An exposed protein surface that mixes greasy side chains with bare loop backbone poses a double problem: a binder has to cover the nonpolar patches without stranding polar groups that would otherwise bond to water. The surface here belongs to a CULT domain-containing protein from Desulfobacterales, and the binder is a 91-residue minibinder.

Target sequence: MLNSFVEDETEDNLSDQEEYIFCRQCHNMITTPAERIEVRGSHRHTFANPHGIVFEIGCFRTVKGCGHAGPVSTDFSWFSGFSWRIAVCIKCLTHLGWLFASPDQGHFHGLILDRLITQ

Starting binder: MDEELERILRGKDKVERVSLALEYLAKRGRMSRREFRRRFRELKRELVRRMREIDPEKAEELERNLDIAERNADLLYNMMKYGGFGLGRSQ

This is the structural model for those sequences.
């Protein structure tokens, strides 16, 4: 019974553990911590949209668990030079963030951190 | 009007079909959350009815996709209004 006792004592937040980032609503796998990047000098950004809704986003290179909805737009883009398109969970359609794209700078996802869960 | 509905039916996957449905509703003007739920349900029924006349197997898939969207209607309303589909913009 106590032979698994050691595994509990080794649990912590070590960065060498395999972790995944999931949609908080439905637990679909969205991306991994290894895909985190910095854009404009930071991984995390806090922005408000034109309606005053505040989002805290994290920037990610590759996101496989999202589909993209709506038109491509440059209106009110938080990242100068990038267009954006809405990103949703491919399983439950929760709005998880935006795909940002630039001809000169490539692309990345800004994902709304409080709609994700890392495990 | 019929062309707009046909565009939705030709969507290649769940996300595109739902995206086009939200664009369709956004073009009909501002609406409350309650009105959005009502109109989305009506749109779902009409789309499924039309697809059933064309391809009953695809109609079942379409219905499953739109049922998922309908169960998440509050999240979709927020996305449409605040996430860039036009209804939430002041311009």
């Amino acid at each position: 019974m106590l032979n698994s006792f050691v595994e509990d004592e080794t649990e912590d937040n070590l960065s060498d553990q395999e972790e995944y980032i999931f949609c908080r609503q439905c637990h679909n796998m969205i991306t991994t911590p290894a895909e985190r990047i910095e854009v404009r000098g930071s991984h995390r950004h806090t922005f408000a949209n034109p309606h005053g809704i505040v989002f805290e986003i994290g920037c990610f290179r590759t996101v496989k668990g999202c589909g993209h909805a709506g038109p491509v737009s440059t209106d009110f883009s938080w990242f100068s030079g990038f267009s954006w398109r809405i990103a949703v969970c491919i399983k439950c359609l929760t709005h998880l963030g935006w795909l940002f794209a630039s001809p000169d700078q490539g692309h990345f996802h800004g994902l709304i951190l409080d709609r994700l869960i890392t495990q | 009007m019929d062309e707009e509905l046909e565009r939705i039916l030709r969507g290649k996957d769940k996300v595109e079909r739902v995206s086009l449905a939200l664009e369709y509703l956004a073009k009909r003007g501002r609406m409350s959350r309650r009105e959005f739920r009502r109109r989305f349900r009506e749109l779902k029924r009409e789309l499924v009815r039309r697809m059933r006349e064309i391809d009953p197997e695809k109609a079942e898939e379409l219905e499953r996709n739109l049922d998922i969207a309908e169960r998440n209607a509050d999240l979709l309303y927020n996305m449409m209004k605040y996430g860039g589909f036009g209804l939430g913009r002041s311009q």

Every structure and every verdict on binding comes from computation, and none is measured. Substitutions always refer to the binder, and each variant is compared with the parent, the best design up to that point.

At the start, the binder's helix 2 meets target G67, A69, G70, V88, I90 and L93. Helix 4 runs past target C92, I86 and H95 toward target N49 and H51, and a loop follows it.

Can S19Y+E23D+L76I be regarded as beneficial for engagement of the target? No, it is predicted to be severely detrimental. In the parent, binder S19 on helix 2 rests against target A69 and hydrogen-bonds to the backbone of target G70, while binder E23 and L76 only graze the target. The variant has no reliable docked structure. A tyrosine may be too large for the serine's niche, but the three changes cannot be separated.

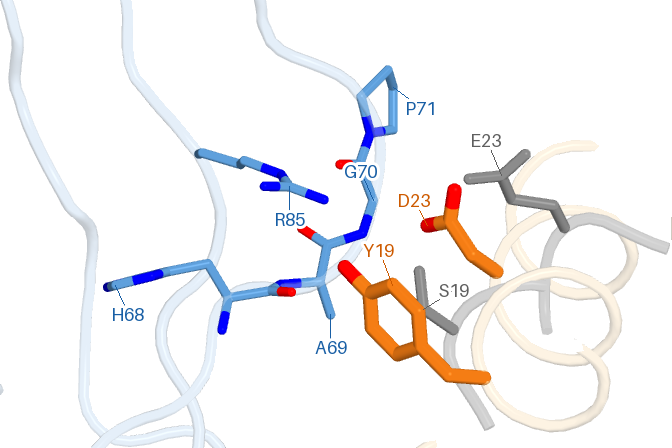
S19Y and E23D, laid onto the parent's pose near target A69, G70 and P71, with old side chains gray, new ones orange and target residues blue. Here and below, any dashes link polar atoms that lie close in one sampled model; some don't hold up in repeat predictions, and the text doesn't count them.

Does G86P+L87I+G88S sacrifice binding strength? No, predicted strength is preserved, and the parent stays. These binder loop positions originally make little contact. Now P86 nestles among target W78, W84, W98 and F100, I87 lies against target P50 and F76, and both form backbone hydrogen bonds with target W78. S88 only brushes the surface. Proline's ring suits aromatic faces, but the binder shifts and its F85 leaves target A69 and G70, which may offset the gain.

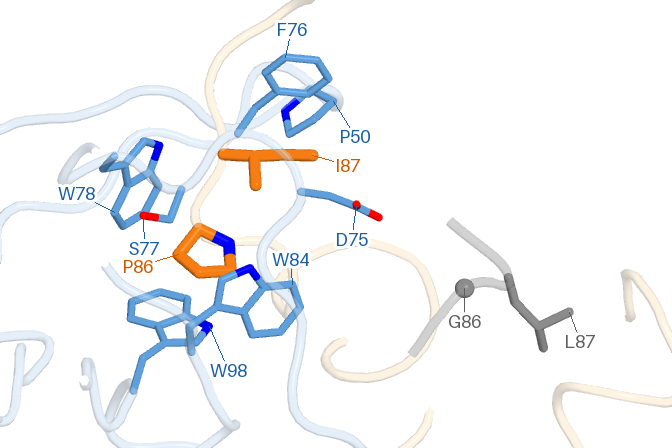
G86P and L87I near target P50, F76, W78, W84 and W98, with the parent laid onto the new pose.

Does L76F+G83A+Q91K reduce binding to the target? Yes, the model expects a reduction. On helix 4, binder F76 leans on target L93, which the leucine only grazed. Binder A83 remains marginal, and binder position 91 makes no lasting contact either way. The pose moves, and binder F85 trades target A69 and G70 for target P50. Added bulk on the helix may disturb its seating.

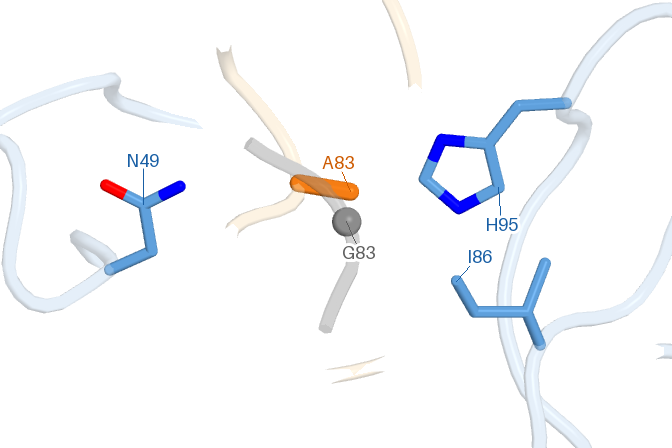
G83A beside target N49, I86 and H95.

Which better describes A69Y+R89Q+Q91L: a stronger binder than the parent, or a weaker one? A weaker one, by prediction. Binder Y69 on helix 4 reaches target L93, which the alanine hardly met, while loop residues Q89 and L91 contribute little contact. In the shifted pose, binder K14 gains packing on target K91, but two hydrogen bonds vanish: binder N72 to the backbone of target C92, and the backbone of binder Y82 to target N49. Binder L75 also leaves target Q25. The new packing apparently does not repay these losses.

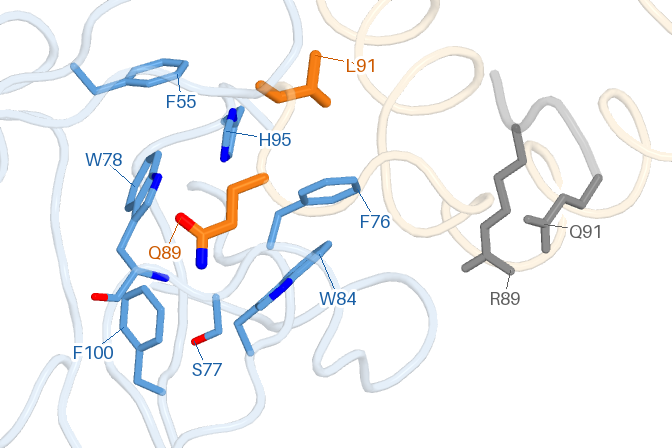
R89Q and Q91L with target F55, F76, W78, W84 and F100, the parent laid onto the new pose.

Can I68L be regarded as beneficial? No, it is computed to be inconsequential and is not kept. The leucine on helix 4 settles against target C92 and L93, where isoleucine only skimmed the loop. As the binder moves, its V18 loses target L93 and its L75 loses target Q25, so moving a methyl branch seems merely to redistribute contact.

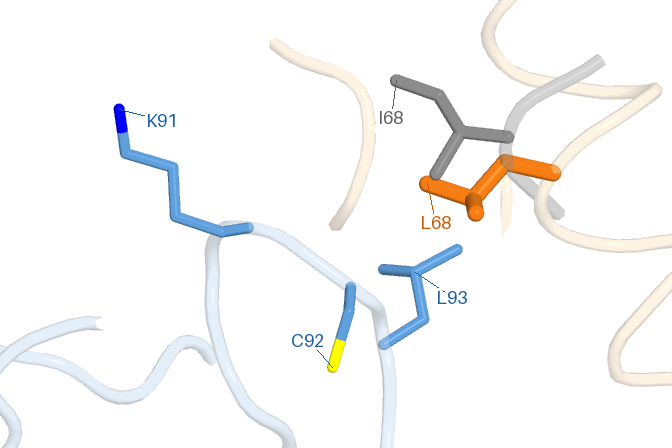
I68L beside target K91, C92 and L93.

Does F85Q sacrifice binding strength? Yes, predicted strength is sacrificed. The binder's loop phenylalanine covers target A69, G70 and I86, whereas glutamine just brushes target N49 and F76. The pose changes, costing the hydrogen bonds from binder N72 and Y82, along with Y82's packing on target I53. This single substitution suggests that the ring helps seat the neighboring helix in a way a flexible amide cannot.

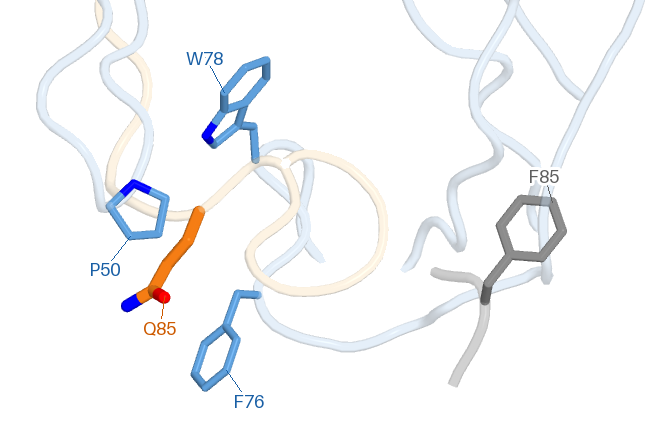
F85Q near target P50, F76 and W78, with the parent laid onto the new pose.

Does E23M reduce binding? Yes, predicted binding falls, and no dependable pose emerges. Binder E23 on helix 2 has only fleeting contact with target G70 and P71, so the contacts do not explain the loss.

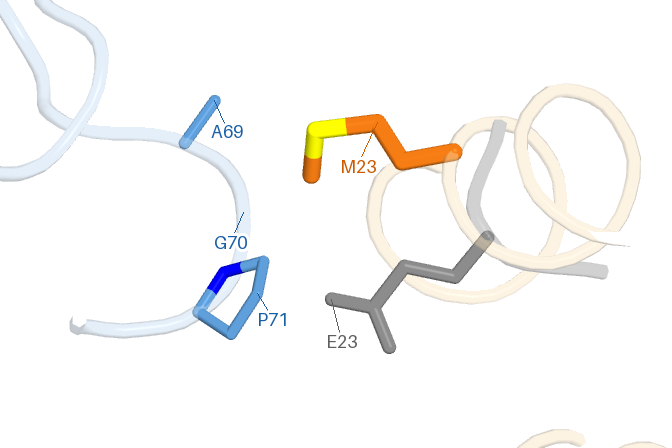
E23M, laid onto the parent's pose near target A69, G70 and P71.

Is K14E+S19A+N72V a stronger binder than the parent, or a weaker one? It is predicted to be much weaker. In the parent, binder K14, S19 and N72 hydrogen-bond to the backbone of target I90, G70 and C92, respectively. Alanine and valine side chains cannot form such bonds, and glutamate cannot donate to a carbonyl. The variant cannot be placed with confidence, plausibly because all three links go at once.

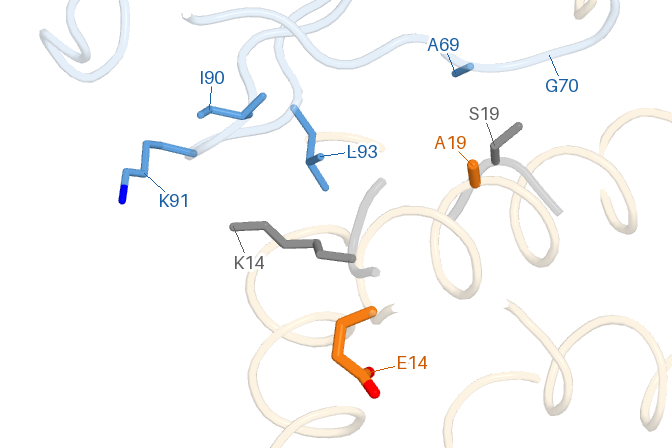
S19A and K14E, laid onto the parent's pose near target A69, G70, I90, K91 and L93.

Can L76F alone be regarded as beneficial? No, it is modeled as detrimental. Where the leucine grazed target L93, the ring now lies on target I86 and V88, and the binder repositions. Its M79 loses target V88, its N72 switches from the backbone of target C92 to that of L93, and its L75 moves from target Q25 to H95. Binder I68 gains target L93. Both variants carrying F76 shift and fare worse, suggesting that the ring displaces a better arrangement.

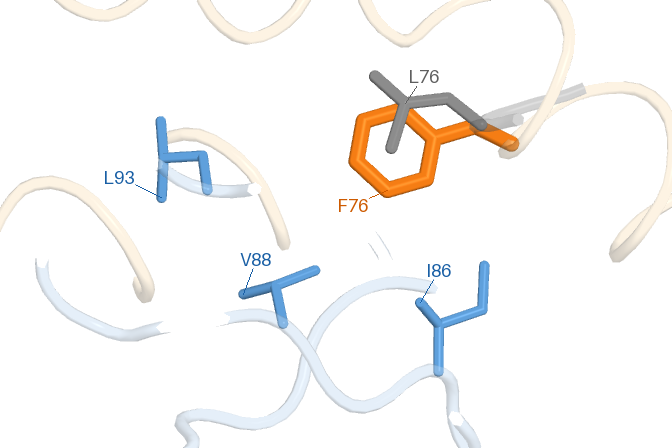
L76F with target I86, V88 and L93, the parent laid onto the new pose.

Does N78D+G86P+L87I sacrifice binding strength? No, predicted strength improves, and this variant becomes the parent. Binder P86 touches target W84, which the glycine did not, while binder D78 and I87, like their predecessors, make no lasting contact. Elsewhere, binder I68 gains target L93 and the backbone of binder K81 bonds to target H51, although binder L75 and M79 lose target Q25 and V88. Proline may stiffen the loop usefully, but the same loop pair was neutral alongside G88S, so no one substitution earns the credit.

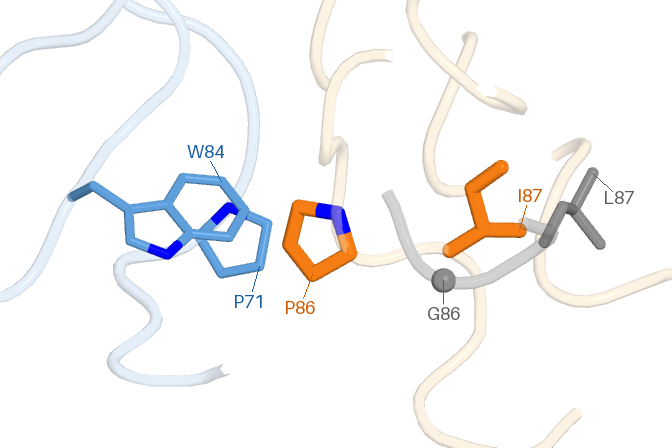
G86P and L87I near target P71 and W84, with the previous parent laid onto the new pose.

Does K14Q+A69W+P86Y reduce binding? Yes, the predicted reduction is large, with no trustworthy pose. The variant gives up binder K14, which in this parent bonds to the backbone of target I90 and K91, and the proline against target W84. It also puts a large ring at binder position 69, beside target L93. Both variants with an aromatic there fare worse, though neither isolates it.

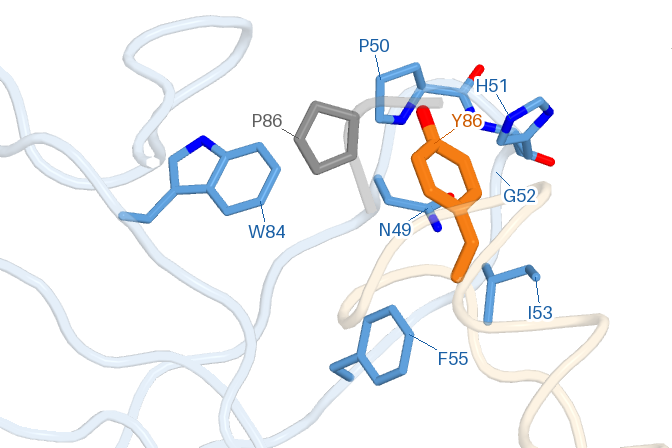
P86Y, laid onto the parent's pose near target N49, P50, H51, F55 and W84.

Which better describes V18A+I68R+F85L, stronger or weaker? Much weaker, according to the model, which finds no convincing complex. Binder V18 and I68 both cover target L93 in the parent, and binder F85 covers target A69, G70 and I86. Shrinking two nonpolar side chains and charging the third probably erodes both patches.

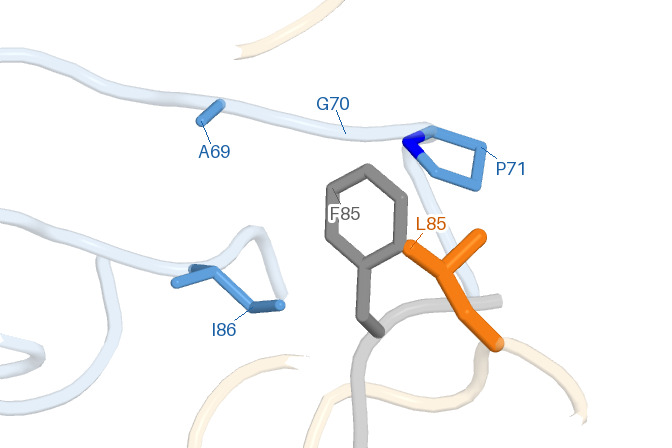
F85L beside target A69, G70, P71 and I86.

Can V18F+N72F+L76R be regarded as beneficial? No, it is expected to be strongly detrimental, and its pose is unresolved. Binder V18 sits on target L93, binder L76 skims it, and binder N72 bonds to the backbone of target C92. Two rings and an arginine may crowd this loop while removing its hydrogen-bond partner.

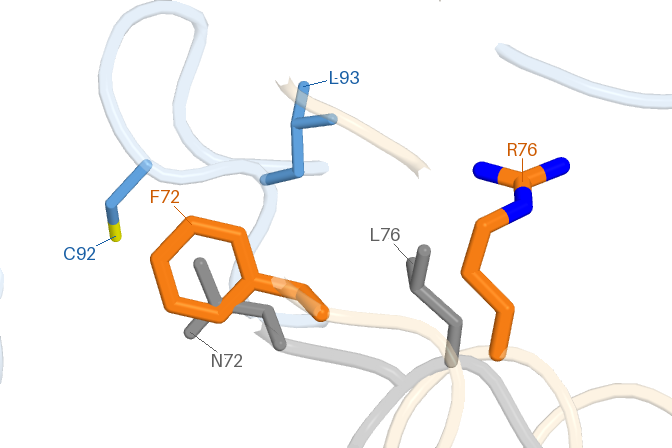
N72F and L76R beside target C92 and L93.

Does K14M sacrifice binding strength? No, predicted strength improves, and M14 is carried forward. Methionine gives up the lysine's bonds to the backbone of target I90 and K91, but lies against both target K91 and L93. Binder L76 also gains target L93, the backbone of binder G84 bonds to target W98, and binder F85 reaches target H51, while binder Y82 loses target I53. A long, uncharged, nonpolar chain seems to suit the leucine and the hydrocarbon stem of the target's lysine. The polar E14 and Q14 fit that reading, though both came with other changes.

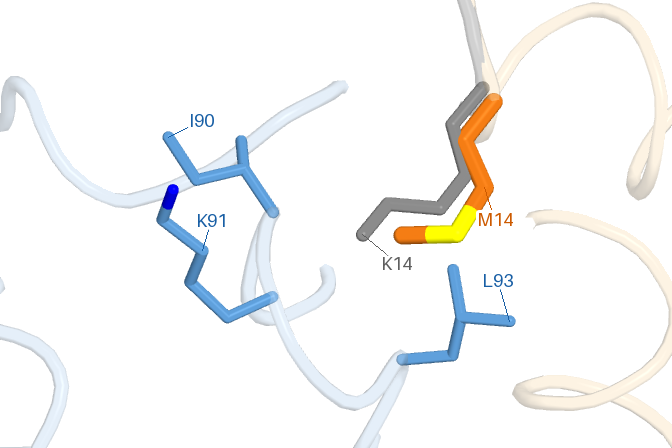
K14M beside target I90, K91 and L93.

Does A73L+L75A+G88S reduce binding? No, predicted binding increases, giving a new parent. On helix 4, binder position 73 stays clear of the target, and A75 gives up the leucine's faint contact with target Q25 and T94. Binder S88 brushes target A48, F76 and W78 as glycine did, plus target P50. Binder F85 gains target W84, and binder L76 loses target L93. These small changes do not clearly explain the gain, which may involve the binder's own shape.

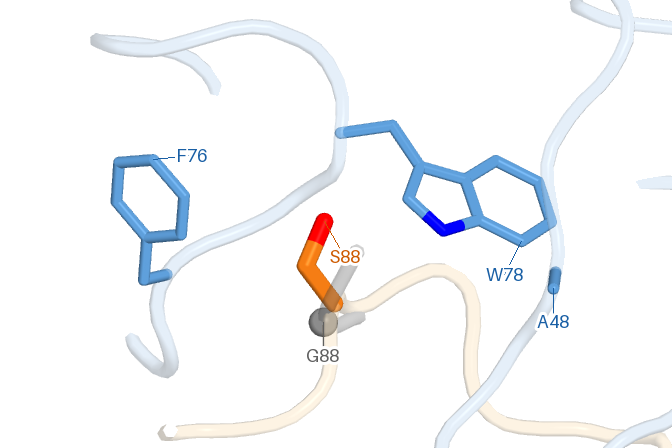
G88S near target A48, F76 and W78.

Is I68M stronger than the parent, or weaker? Weaker, by prediction, so isoleucine stays. Both side chains rest on target C92 and L93, but farther away binder G84 loses its bond to target W98, and binder P86 comes off target W78 and W98. With leucine neutral in the starting design, a branched side chain may hold helix 4 better than flexible methionine, although the local contacts show no difference.

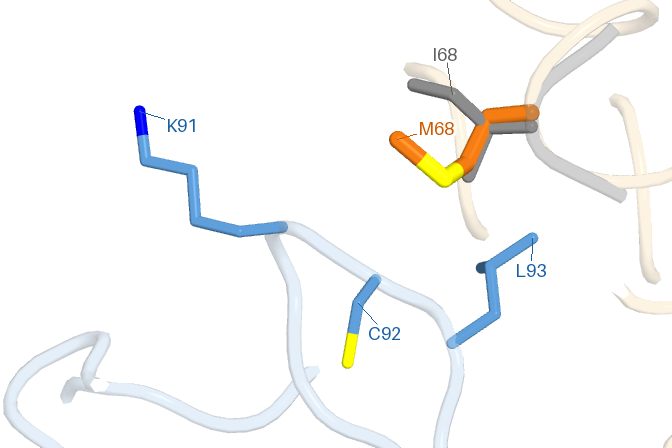
I68M beside target K91, C92 and L93.

The best design carries K14M+A73L+L75A+N78D+G86P+L87I+G88S. It is predicted to bind far better than the start, with a confidently modeled interface.

Final binder: MDEELERILRGKDMVERVSLALEYLAKRGRMSRREFRRRFRELKRELVRRMREIDPEKAEELERNLDIAERNLDALYDMMKYGGFPISRSQ

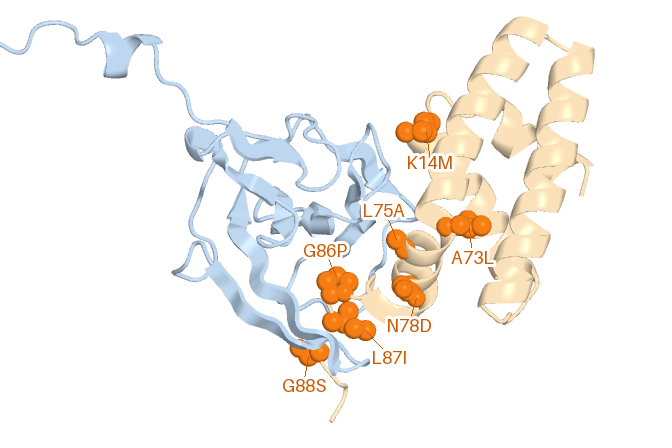
The whole final complex, with the target pale blue, the binder pale orange and side chains that differ from the start as orange spheres.

The predictions favor nonpolar cover around target L93, supplied by methionine at binder position 14, valine at 18 and a branched aliphatic residue at 68. Binder V15 extends that cover to target V88 and I90, and binder M79 to target I86 and H95. Small polar side chains, binder S19 and N72, meet the backbone of target G70 and C92.

At the target's aromatic cluster, the favored loop has F85 against target H51 and W84, P86 among target W78, W84, W98 and F100, and I87 on target P50 and F76. Backbone hydrogen bonds tie this stretch of the binder to target N49, H51, W78 and W98, and binder R89 bonds to the backbone of target P50.

On the binder, the predictions argue against phenylalanine at 76, glutamine at 85 and methionine at 23 or 68. Less certainly, since they appear only in combinations, they disfavor large rings at 18, 19, 69, 72 and 86. Above all, they favor new contacts that leave the existing ones seated.